# A Minibinder Against a Bacterial Peptidyl-Prolyl Isomerase

A site that mixes exposed helices with an aromatic pocket poses a double problem: a binder must bury nonpolar surface without stranding the polar groups around it. Here the site belonged to a bacterial peptidyl-prolyl cis-trans isomerase, and the 93-residue binder met it with two helices and their connecting loop. Each effect reported rests on a computed assessment of a predicted structure, and nothing was measured.

Target: MKKIKLVALSLLVIGMSFTLKSQEMTEEQKIWYAIGLAEGGNFKNFGFEFSEEHLLQGIKDAYAGTEKMTQEEMQATFMVLQQKMQEKSEKEMIVTKEKGKAFLAENKKKEGVIETASGLQYKVVKMGTGPKPHETDKVKVHYHGTLIDGTVFDSSVERGEPIEFPLNGVIKGWTEGVQLMPVGSKFIFYIPSDLAYGDRDAGPTIKGGSTLIFEVELLEINPAGN

Starting binder: MSKKERKKQFKKELKKLIMSLKDDAQLYEIYAKVGIEQLKNIIEAPPPGNFNPKKRKKDKKKILTQMKINAGLFQLKVLAFERKLKEILEKYK

This is the structural model for those sequences.
């Protein structure tokens, strides 16, 4: 009798798991799931590990009216949350900046790498024969941009179409670096964060303190527009 | 219950309700600040690091979608507040 009940329970659990894999949610289950998605989208911005246990306990206690935290304690806790988010962001920016400095310190020792007075580093892949642009020029380029770990954040090459920039409207490392290039050149630039976006994020991929790597091909200066 | 006791209980219940919405508003202000900063980081970054128009549009849309979701969640808090306020006003009429 004990063995038969244990086997039946095991088969029920297996059957329930299989059924749940193939079953759609009810309308009420969808509502609760959607609420979870809506709140959960904020939690990854906190910068510390998600606690299912404590979140669920807070929801249960609020539902039952058995809260273990006063409204004043809640307000103080949300101030701590905001402070922790800022501290985490700053700590990550410092780590990213130090990794970039270490990369650049090793990179400047590599064959063909030149460091300018600003700390910009570059390598000539192909030297062109045309004129060099001035700071006030518009340039037509192909570029491929990566982080030091190889993550691609932008690429005109991958889009298959060159792009035009006013050279005085880009990051400082580009303004300096592209002026070194004769038309027809291809350079690699290794740009310290203070010549790029500094301590501040530039979208979701480029974090504060990032050193940027660009392969740049200079196609044209002041391209004819119609 | 005396007139004086009803007034005291009314003020107590109203204060608790107001403070509950204030706590909710504090959390949703934090969410809004995150969304604003994320948009600024895209909009204010000079080229070329953030110039892919398809990626910029996708990234902005994702941020704005979460901001709209957060606004909707807070609207539910305000609707619940309004309902509870009506109940308290009727109770102590």
């Amino acid at each position: 009798m004990k063995k038969i009940k244990l086997v039946a329970l095991s088969l029920l659990v297996i059957g329930m798991s299989f059924t749940l894999k193939s079953q759609e949610m009810t309308e009420e289950q969808k509502i609760w799931y959607a609420i979870g998605l809506a709140e959960g989208g904020n939690f990854k911005n906190f910068g510390f590990e998600f606690s299912e246990e404590h979140l669920l306990q807070g929801i249960k206690d609020a539902y039952a009216g058995t809260e273990k935290m006063t409204q004043e304690e809640m307000q103080a806790t949300f101030m701590v949350l905001q402070q922790k988010m800022q501290e985490k962001s700053e700590k990550e920016m410092i780590v990213t900046k130090e990794k970039g400095k270490a990369f650049l310190a090793e990179n400047k020792k590599k064959e063909g790498v030149i460091e300018t007075a600003s700390g910009l580093q570059y390598k000539v892949v192909k030297m062109g024969t045309g004129p060099k642009p001035h700071e006030t020029d518009k340039v037509k380029v192909h570029y491929h941009g990566t982080l030091i770990d190889g993550t691609v954040f932008d690429s005109s090459v991958e889009r298959g179409e060159p792009i035009e920039f006013p050279l005085n409207g880009v990051i400082k490392g580009w303004t300096e670096g592209v002026q070194l290039m004769p038309v027809g050149s291809k350079f690699i630039f290794y740009i310290p964060s203070d010549l790029a976006y500094g301590d501040r994020d530039a979208g979701p991929t480029i974090k504060g303190g990032s050193t940027l790597i660009f392969e740049v091909e200079l196609l044209e200066i002041n391209p004819a527009g119609n | 219950m005396s007139k004086k006791e009803r007034k005291k209980q009314f003020k107590k219940e109203l204060k608790k309700l107001i403070m509950s919405l204030k706590d909710d508003a504090q959390l949703y202000e934090i969410y809004a600040k995150v969304g604003i900063e994320q948009l600024k980081n895209i909009i204010e970054a000079p080229p070329p690091g953030n110039f892919n128009p398809k990626k910029r549009k996708k990234d902005k849309k994702k941020i704005l979608t979460q901001m709209k979701i957060n606004a909707g969640l807070f609207q539910l808090k305000v609707l619940a507040f309004e309902r509870k306020l009506k109940e308290i006003l009727e109770k102590y009429k």

In each round, a script mutated the best binder so far, the incumbent. Mutations always refer to the binder.

## Round 1

The mutations were p.Leu27Phe, p.Pro48Ile and p.Gln66Asn. Leu27, in the first helix, touched target Phe78. Pro48, in the loop, filled the target pocket of Tyr143, Phe165, Ile171, Trp174 and Phe214. Gln66, in the second helix, hydrogen-bonded to target Ala38's backbone.

The variant was predicted to be less able to bind. Phe27 added target Phe46, but Ile48 lost Tyr143 and Ile171, and the shorter Asn66 fell out of contact. Either loss may have mattered.

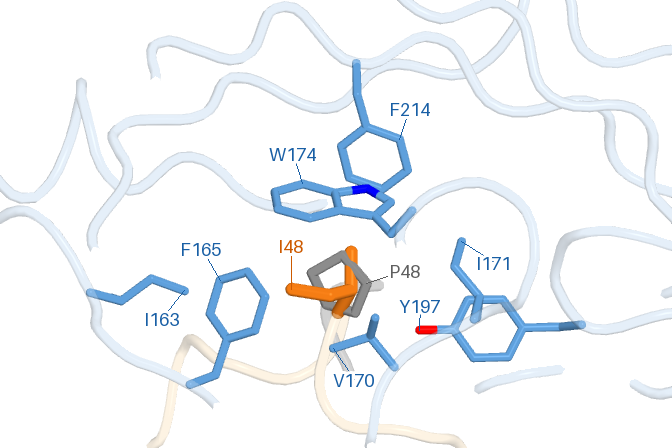
The mutation p.Pro48Ile near target Phe165, Ile171 and Trp174, with the old side chain gray, the new orange and target residues blue. Only one of the repeated predictions is pictured each time, with dashes for its possible hydrogen bonds; only those that persist from model to model count as bonds in the text.

## Round 2

This round combined p.Val34Phe, p.Asn41Tyr and p.Pro46Gln. Val34 touched target Asn45, Asn41 hydrogen-bonded to target Arg200 and Gly203, and the loop's Pro46 lay against target Tyr197.

Versus the incumbent, the modelled variant was the weaker binder. Phe34 reached target Met85, but Tyr41 lost the hydrogen bonds, and Gln46 shifted toward target Val170. Removing a proline may also have loosened the loop.

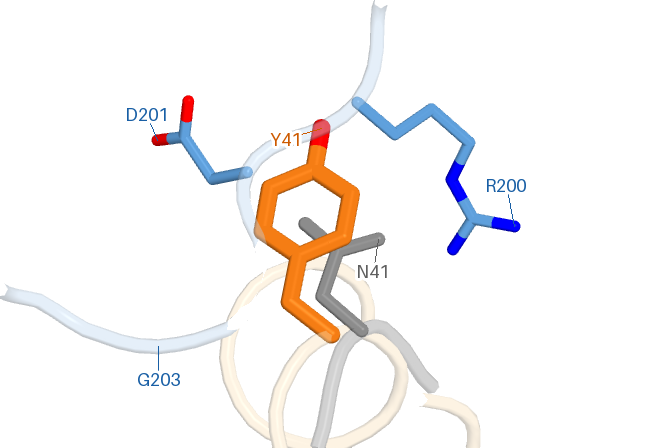
The mutation p.Asn41Tyr with target Arg200, Asp201 and Gly203.

## Round 3

Next came p.Lys16Gln, p.Lys33Ala and p.Gln66Met. Lys16's backbone bonded to target Gln71, Lys33 grazed target Gln82, and Gln66 met target Ala38 and Gly41.

Predicted binding held steady, and the incumbent stayed. Gln16 kept the backbone bond, which needs no particular side chain, and Ala33 made no contact. Met66 lay against target Gly41 and Asn42, perhaps offsetting its lost hydrogen bond.

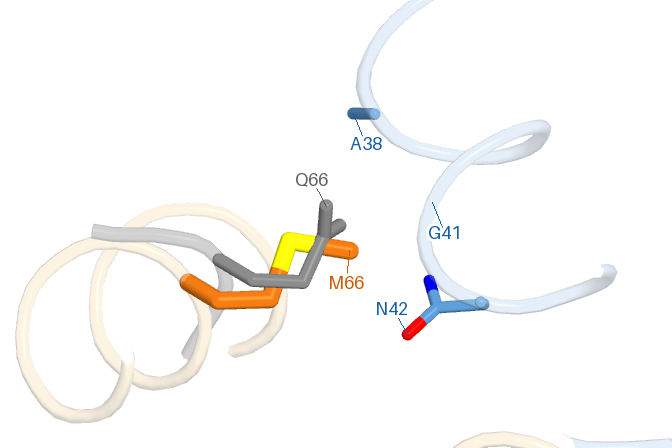
The mutation p.Gln66Met with target Ala38, Gly41 and Asn42.

## Round 4

The mutations were p.Leu27Tyr, p.Lys55Arg and p.Asn70Leu. Leu27 touched target Phe78, while in the second helix Lys55 and Asn70 hydrogen-bonded to target Thr205 and Asn42, respectively.

Of the two, the incumbent was the better predicted binder. Tyr27 bonded to target Glu39 and Arg55 to target Phe153's backbone, but Leu70 could not replace the amide's bond. Binder Ile30, Val34 and Gln38 also lost contacts, suggesting a displaced first helix.

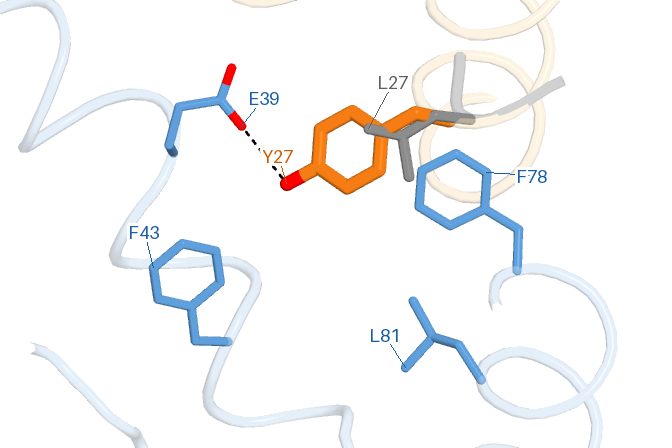
The mutation p.Leu27Tyr with target Glu39, Phe43, Phe78 and Leu81.

## Round 5

This variant carried p.Asp23Glu, p.Asn41Ser and p.Asn52Phe. Asp23, in the first helix, hydrogen-bonded to target Gln75. Asn41 bonded to target Arg200 and Gly203, and the loop's Asn52 met target Asp154 and Arg159.

Computed affinity held, and nothing was carried forward. Glu23 lost its hydrogen bond, Ser41 still bonded to Gly203, and Phe52 spread across target Phe153 to Ser155 without its backbone bond. Gains and losses plausibly cancelled.

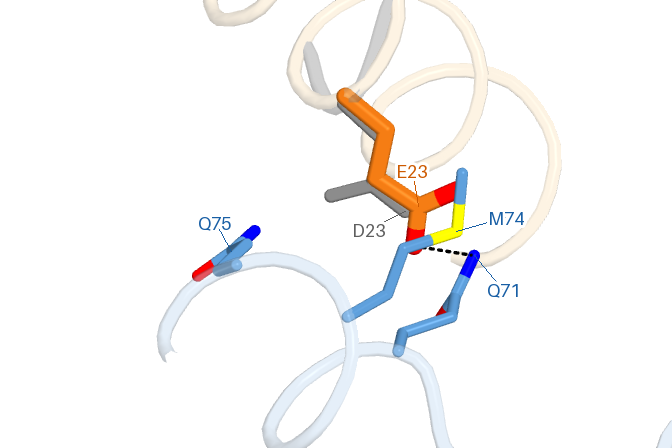
The mutation p.Asp23Glu with target Gln71, Met74 and Gln75.

## Round 6

Here the mutations were p.Asn52Tyr, p.Asp59Ala and p.Leu73Met. Asn52's backbone bonded to target Asp154. In the second helix, Asp59 touched target Pro204, and Leu73 target Ala38 and Glu39.

The variant was expected to be about as able to bind, so the incumbent remained. Tyr52 rested on target Asp154 and Arg159, Ala59 lost contact, and Met73 moved toward target Ile35. These positions appeared tolerant.

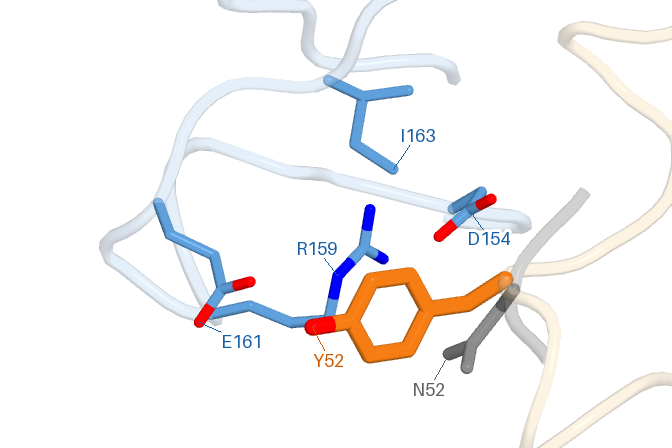
The mutation p.Asn52Tyr with target Asp154, Arg159, Glu161 and Ile163.

## Round 7

This round joined p.Asp23Leu, p.Leu27Met and p.Phe51Leu. Asp23 bonded to target Gln75, Leu27 touched target Phe78, and the loop's Phe51 covered target Ile163 and Phe165.

Against the incumbent, which stayed, this was an equally good binder by prediction. Leu23 traded its hydrogen bond for contact with Phe78, Met27 reached target Leu81, and Leu51 released Ile163. Extra nonpolar contact brought no evident net gain.

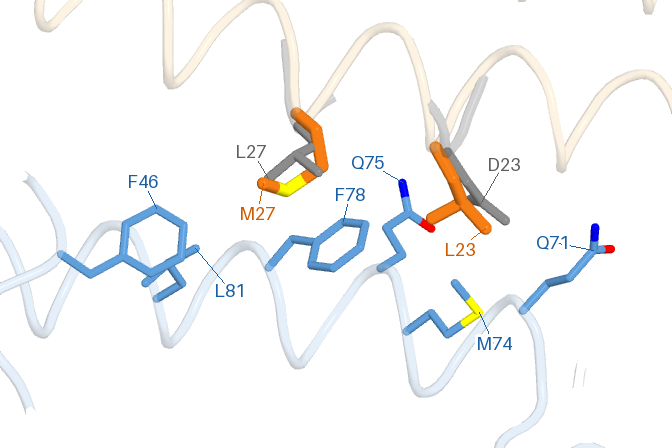
The mutations p.Asp23Leu and p.Leu27Met near target Met74, Gln75, Phe78 and Leu81.

## Round 8

The mutations were p.Leu27Ile, p.Asn52Trp and p.Asp59Tyr. The original residues touched the target at Phe78, at Asp154 and Arg159, and at Pro204, respectively.

Modelled binding was steady, leaving the incumbent in place. Ile27 and Trp52 kept those neighbours, and Tyr59 added target Gly203. The backbone bonds from binder positions 51 and 52 to Asp154 disappeared, possibly masking a gain.

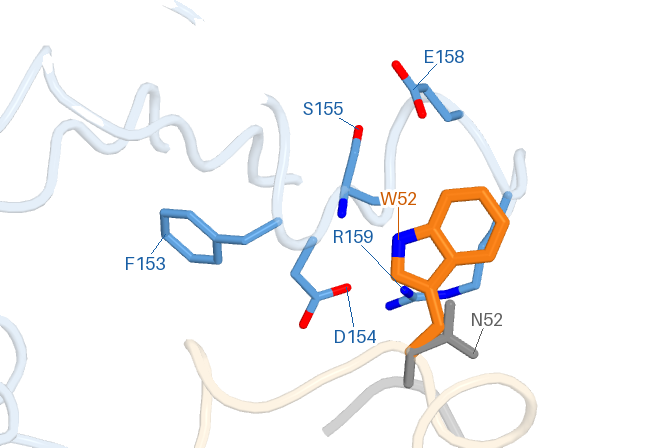
The mutation p.Asn52Trp near target Phe153, Asp154 and Arg159.

## Round 9

The first helix received p.Asp23Tyr, p.Tyr31Trp and p.Lys33Tyr. Asp23 bonded to target Gln75, and Lys33 brushed target Gln82. Tyr31 lay against target Asn42 and Phe46 and hydrogen-bonded to target Glu39.

The prediction favored the incumbent over the variant. Tyr23 lost its bond, and Tyr33 found no partner. Neither Trp31 nor the unchanged Tyr28 bonded to Glu39, and leaving that carboxylate without these donors was a plausible cost.

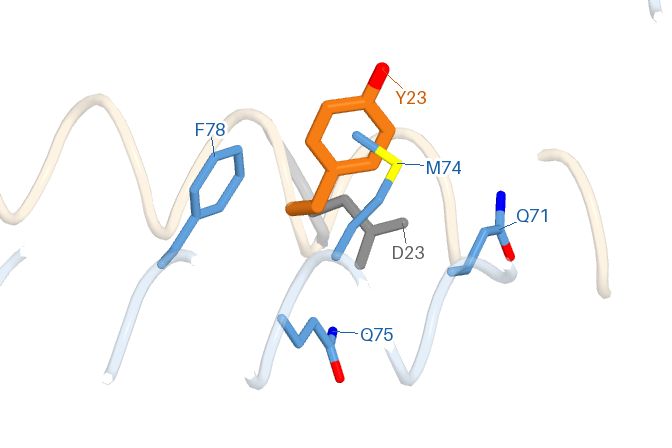
The mutation p.Asp23Tyr with target Gln71, Met74, Gln75 and Phe78.

## Round 10

This round brought p.Leu27Ala, p.Lys33Leu and p.Pro48Glu. Leu27 touched target Phe78, Lys33 was marginal to the interface, and Pro48 occupied the aromatic pocket.

Predicted affinity fell sharply. The binder could not be placed reliably, so no new contacts could be read. Burying a carboxylate in a nonpolar pocket is costly, which made Glu48 the chief suspect, although shortening Leu27 may have contributed.

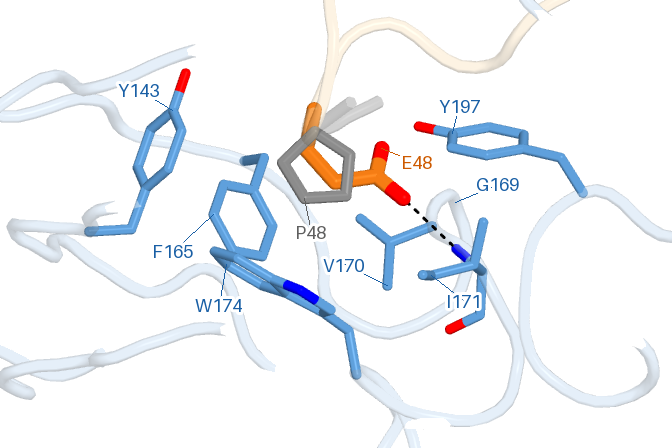
The mutation p.Pro48Glu near target Tyr143, Phe165, Ile171 and Trp174.

## Round 11

The mutations were p.Asp23Asn and p.Asp59Tyr. Asp23 touched target Gln71 and Met74 and bonded to Gln75, while Asp59 touched target Pro204.

The variant was predicted to be better able to bind and became the incumbent. Asn23 bonded to Gln71's backbone, and Tyr59 covered target Gly203 and Pro204. An amide can donate to a carbonyl as a carboxylate cannot, and a ring suits a glycine-proline surface, but neither mutation was tested alone.

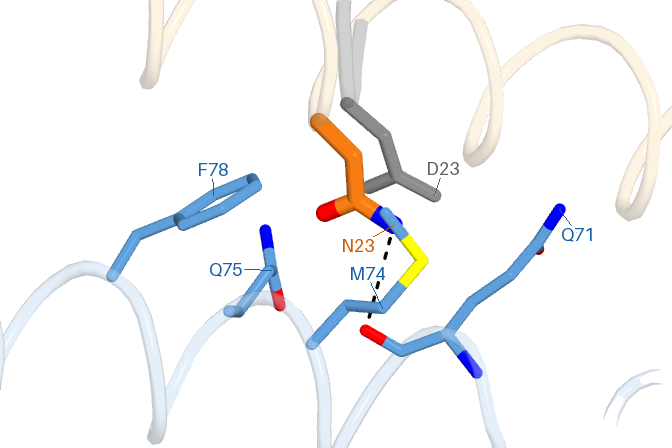
The mutation p.Asp23Asn with target Gln71, Met74, Gln75 and Phe78.

## Round 12

Next were p.Gln38Lys, p.Phe51Ala and p.Gly72Ile. Gln38 now only grazed target Asn45. Phe51 covered target Ile163 and Phe165, and Gly72, in the second helix, had no stable contact.

Versus the incumbent, the modelled variant was the stronger binder, and all three mutations were kept. Lys38 hydrogen-bonded to Asn45. Ala51 retained Phe165 and the backbone bond to target Asp154, so the ring seemed dispensable. Ile72 remained out of contact, though replacing glycine may have steadied its helix.

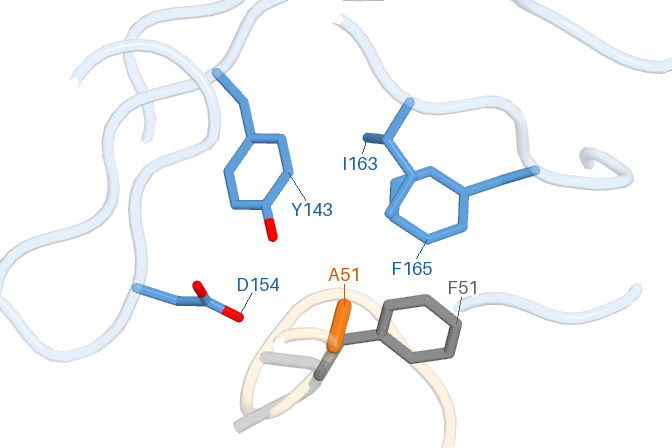
The mutation p.Phe51Ala with target Tyr143, Asp154, Ile163 and Phe165.

## Round 13

This variant carried p.Gln26Leu, p.Gly49Ala and p.Ile63Val. Gln26, in the first helix, touched target Phe78 and bonded to target Gln75's backbone. The loop's Gly49 bonded to target Tyr197, and Ile63 had no lasting contact.

Expected binding was unchanged, as was the incumbent. Leu26 kept its neighbours without the bond, Ala49 kept its bond and leaned on Tyr197, and Val63 stayed clear. The bond from position 26 seemed expendable.

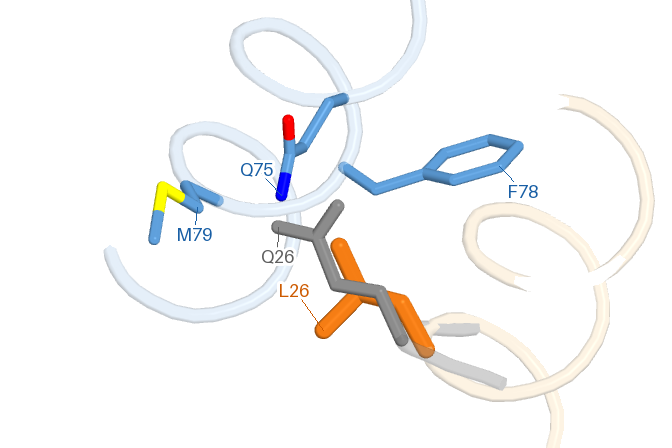
The mutation p.Gln26Leu with target Gln75, Phe78 and Met79.

## Round 14

The mutations were p.Tyr28Gln, p.Tyr31His and p.Pro48Ser. Tyr28 bonded to target Glu39, Tyr31 lay against target Asn42 and Phe46, and Pro48 filled the pocket.

Of the two, the incumbent was by far the better predicted binder. His31 kept its neighbours, but Gln28 lost contact. Ser48 left the pocket for target Tyr197, and binder Pro47 lost its backbone bond to target Ile171. A small polar residue probably could not anchor the loop.

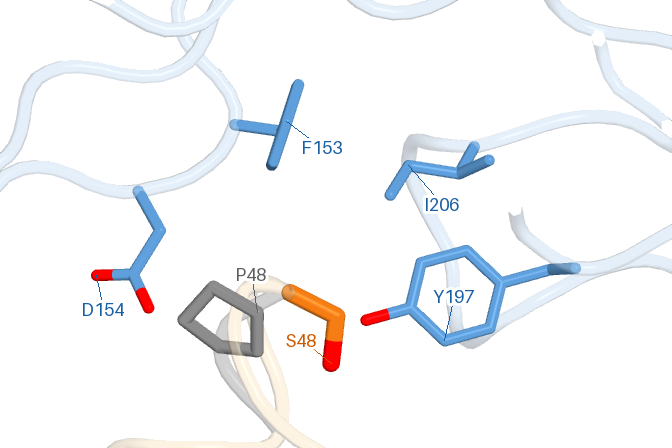
The mutation p.Pro48Ser, with the old binder laid onto the new pose, near target Phe153, Asp154, Tyr197 and Ile206.

## Round 15

The first helix received p.Asp24Ala, p.Ala25Lys and p.Gln26Met. Asp24 and Ala25 made no stable contacts, while Gln26 met target Gln75 and Phe78.

Computed affinity rose, and this variant became the incumbent. Ala24 and Lys25 stayed out of contact, while Met26 lay against target Phe78 and Met79. Its flexible nonpolar chain may have reached surface that leucine had missed, though its neighbours could have helped through helix stability or charge.

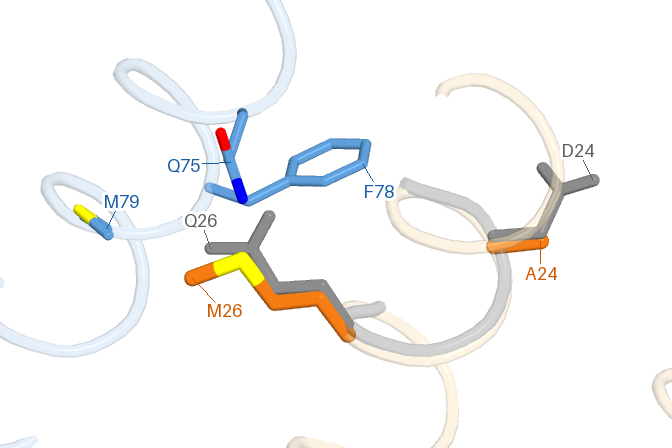
The mutations p.Gln26Met and p.Asp24Ala with target Gln75, Phe78 and Met79.

## Round 16

The loop received p.Pro47Asn, p.Pro48Thr and p.Asn50His. Pro47 touched target Phe165 and Val170 and bonded to Ile171's backbone. Pro48 filled the pocket, and Asn50 bonded to target Ala202's backbone.

The variant was predicted to be less able to bind. Thr48 stayed in the pocket and bonded to Ile171, but lost target Tyr143 and Phe165. Asn47 made only glancing contacts, and His50's backbone bonded to target Asp154. The prolines had probably supplied both shape and rigidity.

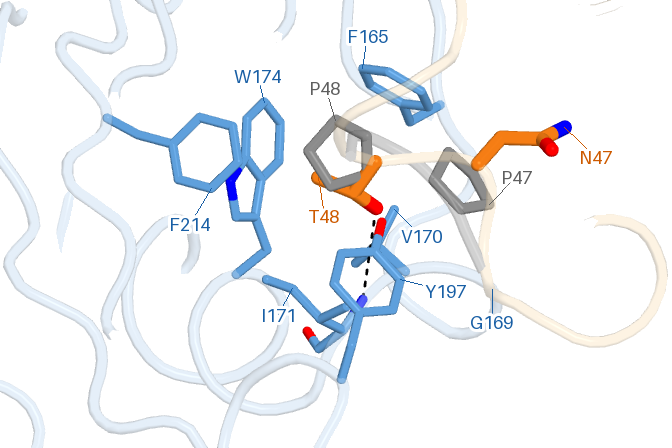
The mutations p.Pro48Thr and p.Pro47Asn near target Phe165, Val170, Ile171 and Trp174.

## What the target wants from a binder

The best design came from round 15 and retained the mutations of rounds 11 and 12. Its interface was modelled with confidence, and its predicted binding far exceeded the starting binder's.

Final binder: MSKKERKKQFKKELKKLIMSLKNAKMLYEIYAKVGIEKLKNIIEAPPPGNANPKKRKKYKKKILTQMKINAILFQLKVLAFERKLKEILEKYK

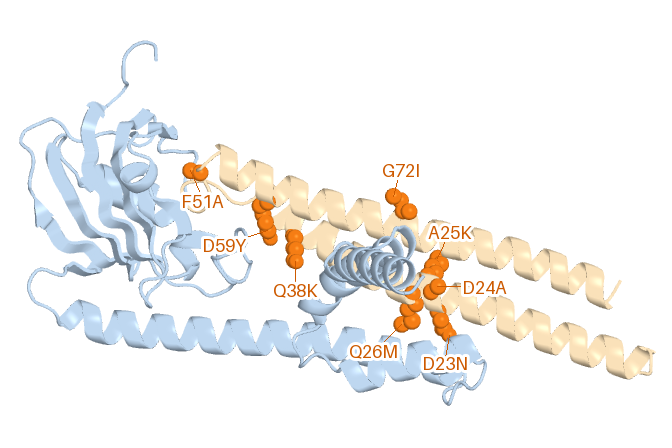
The final complex, with the target pale blue, the binder pale orange and side chains that differ from the start as orange spheres.

The predictions favored a proline-rich loop, with Pro48 in the aromatic pocket, Pro46 and Pro47 beside it, and backbone bonds to target Ile171, Tyr197 and Asp154. Every variant that replaced Pro48 fared worse, and those with glutamate or serine far worse, although other mutations always came along. Binder position 51 could be small, and position 52 accepted aromatic rings.

On the first helix, the predictions favored nonpolar Met26, Leu27 and Ile30 around target Phe78, and Tyr28 and Tyr31 as donors to target Glu39. Asn23 and Lys38 supplied hydrogen bonds to target Gln71 and Asn45, and Glu44 formed a salt bridge with target Arg200. On the second helix, they favored Tyr59 over target Pro204, with the amides Gln66 and Asn70 facing target Ala38 and Asn42. They counselled against charged or small polar residues in the pocket, aromatic rings at binder position 27, and giving up the tyrosines beside target Glu39.